Fitting a minibinder to the ADF-H domain of mosquito twinfilin

The site considered here, on the ADF-H domain of Anopheles gambiae twinfilin, centres on a helix where nonpolar side chains lie among hydroxyl groups and positive charges. Covering nonpolar surface generally helps proteins associate, but stripping water from polar groups is costly unless they find new partners. A binder has to balance the two.

The target sequence is: QTGIKANAELLKFFGKCKDGKTRVLKVSIENEELRLVSHSDVKRDWEKDYDTLVRPLIEESTPCYILYRLDYKIPTGYAWLLMSWVPESATVRQKMLYASTKATLKLEFGSGHIKEELNATSKEETTLQGYQKHKV

The starting minibinder, of 64 residues, is: MLSREEIDEFMEDFFEILLRQGIDSYAAMLAFIYDFFEFNYPDVPRPEFLEAFNRRWREVFGEQ

Backbone model:
């Protein structure tokens, strides 16, 4: 049975990244699998880290998922934000792939850890200010 | 606004993608594709969307 799922490296990193040191990871769909593209450690509090660590991960025409650790706690550990970056310039096929694969990503990462979700289609929506406007 | 032809082409692609991922119930496929259109193409009228979805559904799952 085929389907887009996290590769072994990404699954292993999902376990490791919850140890309190990882701030953000970038995940993409390539070769019909979810894969780890990059990650960065906590440097400052989550608000100060946001724009400096997220901006370099955003490619103007290339979709990705971003899992960003917020600093507040929930019963399962720290709360995480899932950002789906799917720019308007993405192909229709990429748009559906990222829309339909999001549930698998959430399940494999651990749905209980993800307390906030944001769909971003413009670069303004990927900033801390964009996150704050989304919450309002 | 998408043309009818463009909507049909999207349905073909969307069914292929969802079926490959094992998403194959009427309710689940409708939910994914409906959410996609509401988010990305909210100006497509619901009756037109539903007609295109149901036409593709019958093509794929209908009695032959």
């Amino acid at each position: 049975q085929t389907g887009i799922k996290a590769n072994a490296e990404l699954l292993k990193f999902f376990g490791k990244c919850k140890d309190g040191k990882t701030r953000v990871l970038k995940v993409s769909i390539e070769n019909e699998e979810l894969r780890l593209v990059s990650h960065s450690d906590v440097k400052r509090d989550w608000e100060k880290d946001y724009d400096t660590l997220v901006r370099p991960l955003i490619e103007e025409s290339t979709p990705c998922y971003i899992l960003y650790r917020l600093d507040y706690k929930i019963p399962t550990g720290y709360a995480w934000l899932l950002m789906s970056w799917v720019p308007e310039s993405a192909t229709v096929r990429q748009k559906m792939l990222y829309a339909s694969t999001k549930a698998t990503l959430k399940l494999e990462f651990g749905s209980g850890h993800i307390k906030e979700e944001l769909n971003a289609t413009s670069k303004e929506e990927t900033t801390l200010q964009g996150y704050q406007k989304h919450k309002v | 606004m998408l043309s009818r032809e463009e909507i049909d082409e999207f349905m073909e692609d969307f069914f292929e993608i969802l079926l490959r991922q094992g998403i194959d119930s009427y309710a689940a496929m409708l939910a994914f594709i409906y959410d996609f259109f509401e988010f990305n193409y909210p100006d497509v009228p619901r009756p037109e969307f539903l007609e295109a979805f149901n036409r593709r559904w019958r093509e794929v799952f209908g009695e032959q």

All structures and effects on binding described here come from computational prediction, not measurement. Each variant is built on the current lead, initially the starting design, and edit positions always refer to the binder.

Variant 1 combines F to I at position 10, L to K at 30, F to K at 39 and R to K at 46. F10, in the first helix, rests against target V92, while the others have no steady target contact. Predicted binding is reduced, and the edits are dropped. The binder cannot be placed with confidence, so contacts offer no explanation.

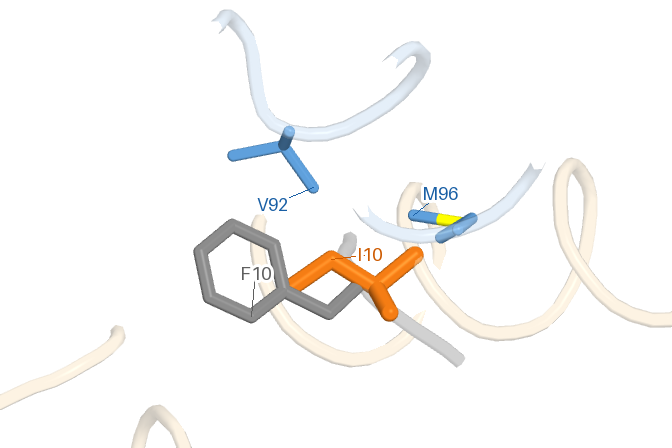
F to I at position 10 near target V92 and M96, with the old side chain gray, the new one orange and target residues blue. Dashes in these pictures mark polar contacts in a single prediction; the text counts only contacts that most of the models share.

Variant 2 makes F to L at position 10, R to K at 20 and, in the second helix, F to E at 32 and N to F at 40. Beforehand, F10 touches target V92, R20 forms a salt bridge with target E32, F32 covers target S100, and N40 grazes target K95. Predicted affinity rises, and this becomes the current lead. L10 reaches target V92 and M96, while K20 keeps the bridge and adds a backbone hydrogen bond to target G3. Binder E32 makes little contact, and binder E16 loses its bridge to target R93. F40 lies against target V86 and K95, adding nonpolar contact that may outweigh these losses, although no edit is isolated.

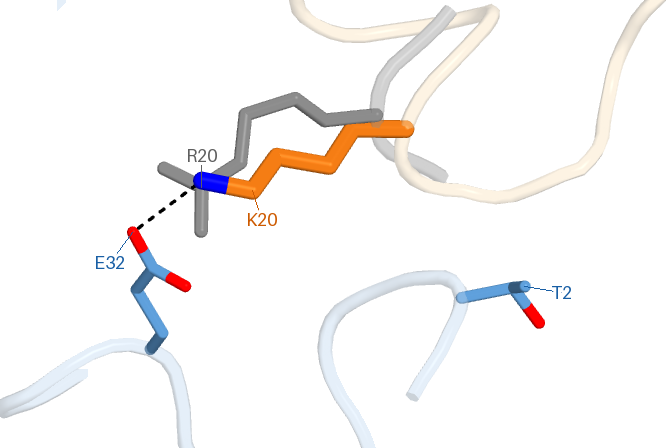
R to K at position 20, with target T2 and E32.

Variant 3 makes D to R at position 13 and I to L at 17, in the first helix. Both old residues touch target M96, and I17 also meets target R93. Predicted binding is essentially unchanged, so the current lead stays. Both replacements still reach target M96, with L17 trading target R93 for L97. Gains and losses elsewhere may cancel.

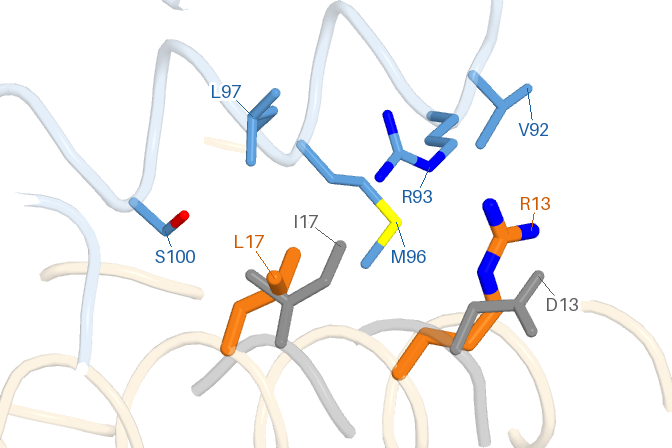
I to L at position 17 and D to R at 13, with target R93, M96 and L97.

Variant 4 edits the second helix, with D to E at position 35 and F to T at 39. D35 has no steady partner, and in the current lead F39 leans on target N119 and T121. The modelled interaction gets much stronger, and both edits are carried forward. E35 forms a salt bridge with target K102 and a hydrogen bond to target N119, T39 only skims the surface, and F40 now also reaches target T121. Glutamate's extra methylene may supply reach while the smaller threonine makes room, but their contributions cannot be separated.

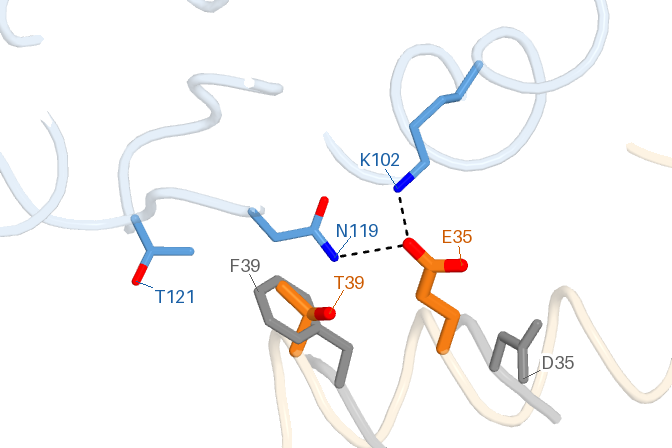
F to T at position 39 and D to E at 35, with target K102, N119 and T121.

Variant 5 combines E to Q at position 32, E to D at 35, F to G at 40 and Y to V at 41. Binder E32 and the loop residue Y41 hardly meet the target, whereas E35 engages target K102 and N119, and F40 covers target V86, K95 and T121. The set is computed to be strongly unfavorable and is discarded. No reliable pose emerges, though losing the ring at 40 is a plausible cause.

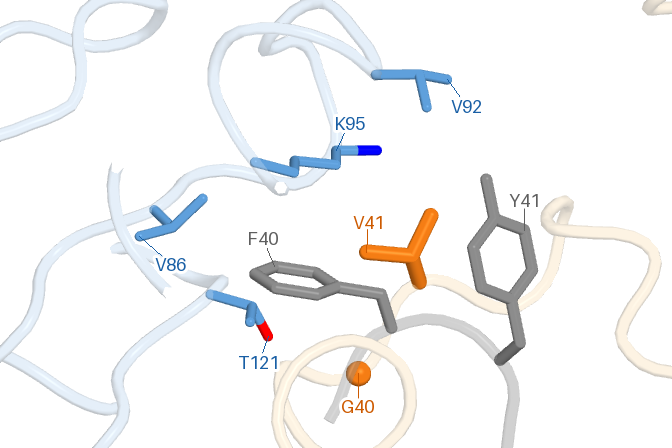
F to G at position 40 and Y to V at 41, with target V86, V92, K95 and T121.

Variant 6 makes K to R at position 20 and Q to D at 21. In the current lead, K20 only brushes target T2, G3 and E32, while Q21 hydrogen bonds to target S100, T101 and the backbone of I4. Predicted affinity falls sharply, and neither edit is kept. R20 pairs with target E32 but approaches the positive target R93, and D21 loses the hydrogen bonds. Aspartate is shorter than glutamine and its side chain lacks a hydrogen bond donor, which may explain the decline.

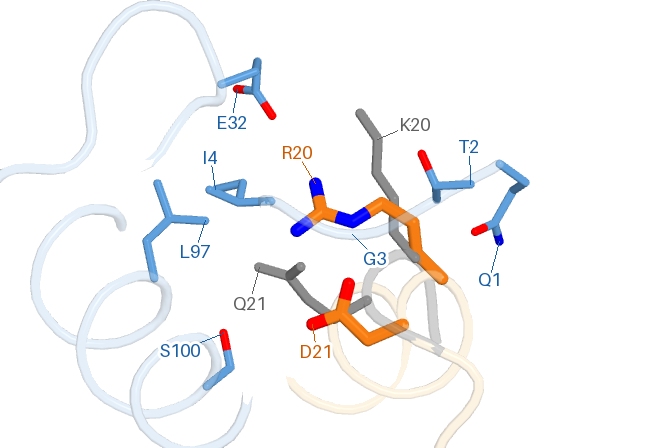
K to R at position 20 and Q to D at 21, with target Q1, I4, E32 and S100.

Variant 7 combines L to H at position 10, I to F at 17, K to R at 20 and Q to S at 21. L10 and I17 both touch target M96, K20 is loosely engaged, and Q21 makes the hydrogen bonds just described. Predicted binding is greatly reduced, leaving the current lead in place. The pose is uncertain, so the loss cannot be traced to a particular contact.

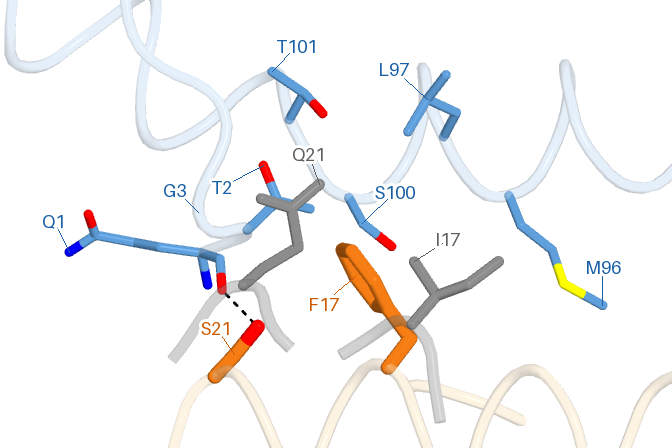
Q to S at position 21 and I to F at 17, with target M96, L97, S100 and T101.

Variant 8 is F to S at position 14, where the first helix sets an aromatic ring against target M96. The edit is predicted to be strongly deleterious and is dropped. S14 scarcely reaches that methionine, the binder shifts, and L10 and D13 lose their hold on it too. The ring therefore appears to seat the helix as well as cover nonpolar surface.

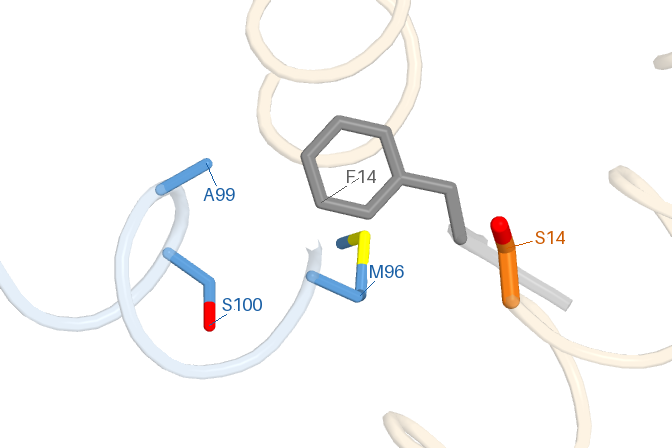
F to S at position 14, with target M96, A99 and S100.

Variant 9 makes only K to R at position 20, where lysine lightly touches target T2, G3 and E32. The edit is predicted to be neutral, and lysine stays. R20 bridges to target E32, but repulsion from target R93 may offset the gain. This result points to D21 as the likelier problem in variant 6.

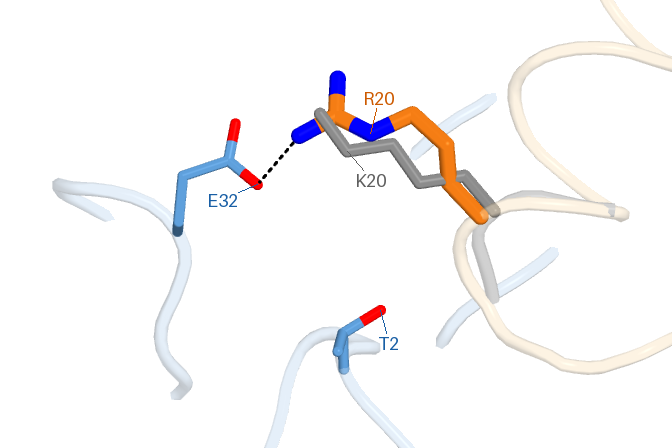
K to R at position 20, with target T2 and E32.

Variant 10 pairs F to Q at position 14 with K to Y at 20, replacing the ring on target M96 and the lysine near target E32. The modelled interaction gets much weaker, and the pair is rejected. There is no dependable pose, but the result fits the earlier cost of a polar residue at 14.

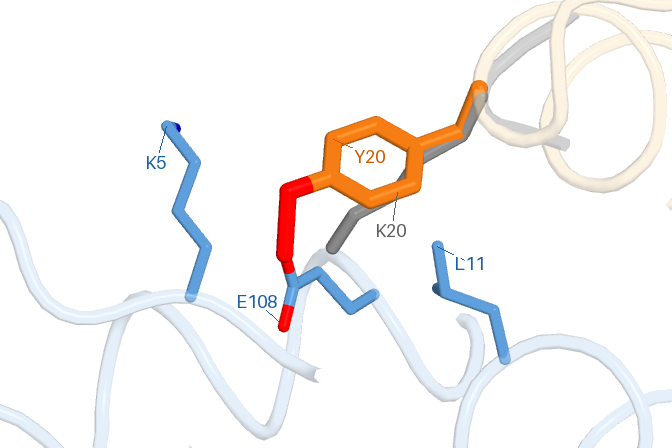
K to Y at position 20, with the old binder laid onto the new pose and target K5, L11 and E108 drawn.

Variant 11 is E to I at position 32, where the binder's glutamate grazes target A99, S100 and A103. Predicted binding is improved, making this the current lead. I32 settles against target A99 and S100, although Q21 loses its hydrogen bonds to target I4 and T101. A nonpolar side chain probably suits these small, uncharged residues better than a carboxylate does.

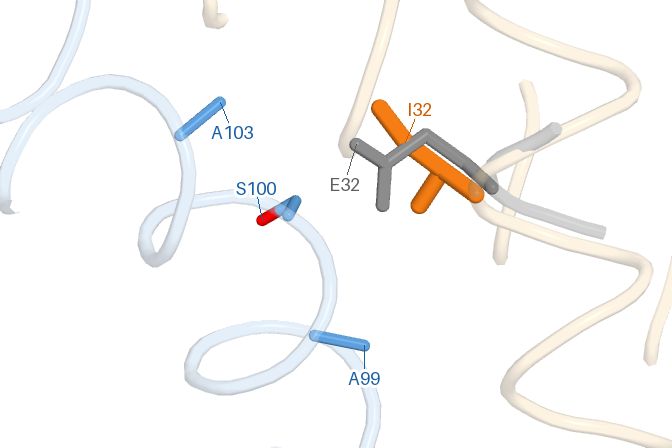
E to I at position 32, with target A99, S100 and A103.

Variant 12 combines F to I at position 14, Q to H at 21, E to D at 35 and F to Q at 40. On the target, F14 meets M96, Q21 meets G3 and S100, E35 meets K102 and N119, and F40 meets V86, K95 and T121. Predicted affinity falls steeply, and the current lead stands. I14 and D35 keep their predecessors' partners, H21 exchanges the hydrogen bond to target S100 for contacts mainly near the target's N terminus, and Q40 hydrogen bonds to target K95 and the backbone of V86. These contacts do not readily explain the fall, though the lost rings may matter.

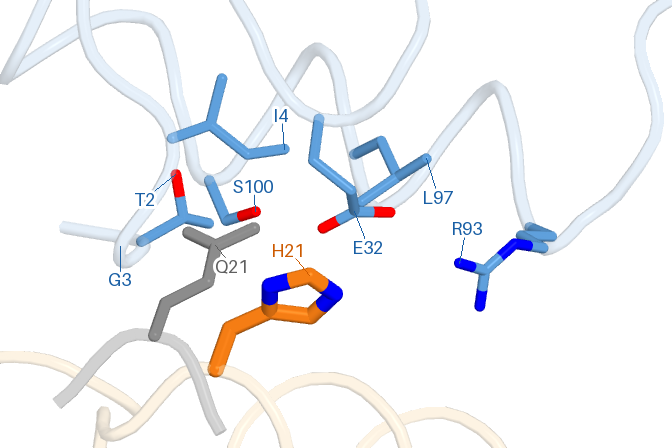
Q to H at position 21, with target T2, G3, I4, L97 and S100.

Variant 13 applies D to R at position 13 and I to L at 17 to the current lead, where both residues touch target M96 and I17 also touches target R93. Predicted affinity is about level, and the edits are not retained. R13 spans target V92 and M96 while L17 moves to target L97, apparently an even exchange.

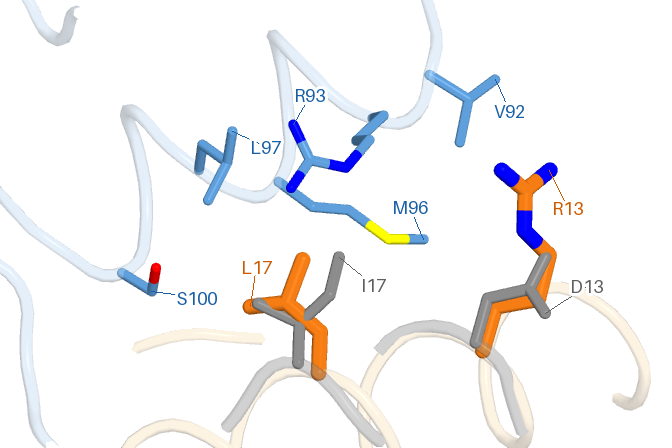
I to L at position 17 and D to R at 13, with target V92, R93, M96 and L97.

Variant 14 makes only I to L at position 17, which sits against target R93 and M96. Predicted binding is about unchanged, so isoleucine remains. Leucine keeps both partners, probably because it is similar in size and equally nonpolar.

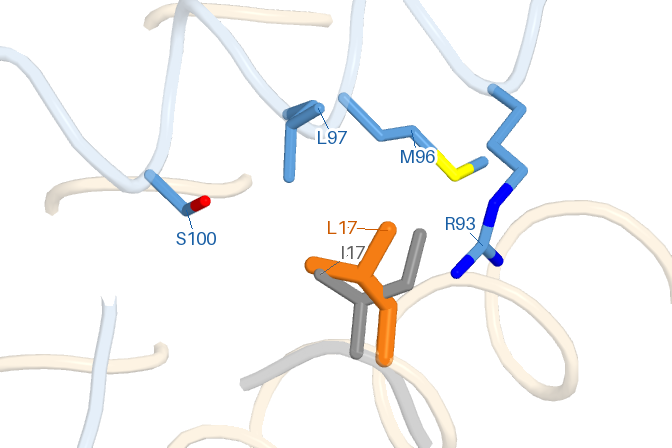
I to L at position 17, with target R93, M96, L97 and S100.

Variant 15 joins I to L at position 17 with A to E at 28. I17 contacts target R93 and M96, while A28, in the second helix, has no steady partner. The pair is computed to be neutral and is not adopted. L17 shifts to target L97, and E28 stays unengaged, presumably leaving its charge in water.

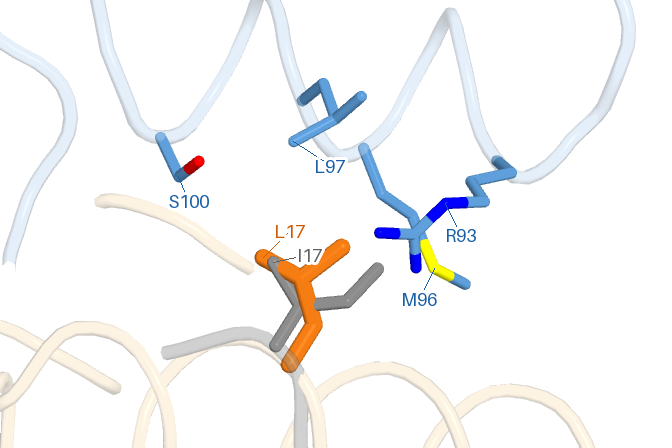
I to L at position 17, beside target R93, M96, L97 and S100.

Variant 16 combines K to R at position 20, Q to D at 21, I to E at 32 and E to A at 51. K20 now bridges to target E32, Q21 hydrogen bonds to target S100, I32 covers target A99 and S100, and E51, in the third helix, has no steady contact. The set is predicted to be highly deleterious and is dropped. The new residues at 20, 21 and 32 make only glancing contacts, and A51 remains unengaged. Earlier variants suggest that the acids at 21 and 32 are responsible.

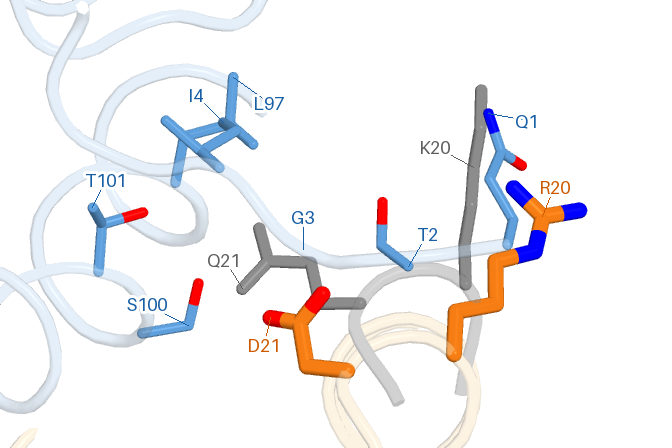
Q to D at position 21 and K to R at 20, with target Q1, T2, G3, I4 and S100.

The best design overall is variant 11, which differs from the start by carrying L10, K20, I32, E35, T39 and F40. Its predicted binding is greatly improved, and its interface is modelled with confidence.

Its sequence is: MLSREEIDELMEDFFEILLKQGIDSYAAMLAIIYEFFETFYPDVPRPEFLEAFNRRWREVFGEQ

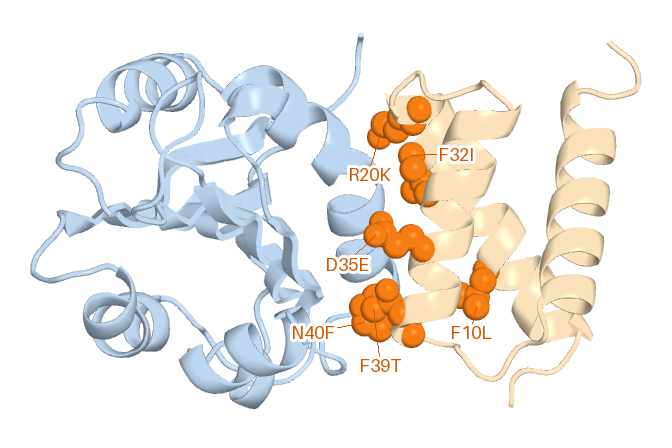
The whole final complex, with the target pale blue, the binder pale orange and side chains that differ from the start as orange spheres.

The predictions favor a binder that surrounds target M96 with nonpolar side chains, here L10, F14, I17 and F36. The evidence is most direct for F14, while position 17 accepts isoleucine or leucine. They also favor isoleucine over glutamate at position 32, facing target A99 and S100, and, on the evidence of combined edits, phenylalanine at 40 against target V86, K95 and T121.

Around this core, the favored polar contacts are glutamine at 21 to target S100 and glutamate at 35, introduced together with threonine at 39, to target K102 and N119. Either lysine or arginine serves at 20, near target E32. The predictions argue against polar replacements for F14 and acids at 21 or 32 and, less directly, against giving up the ring at 40.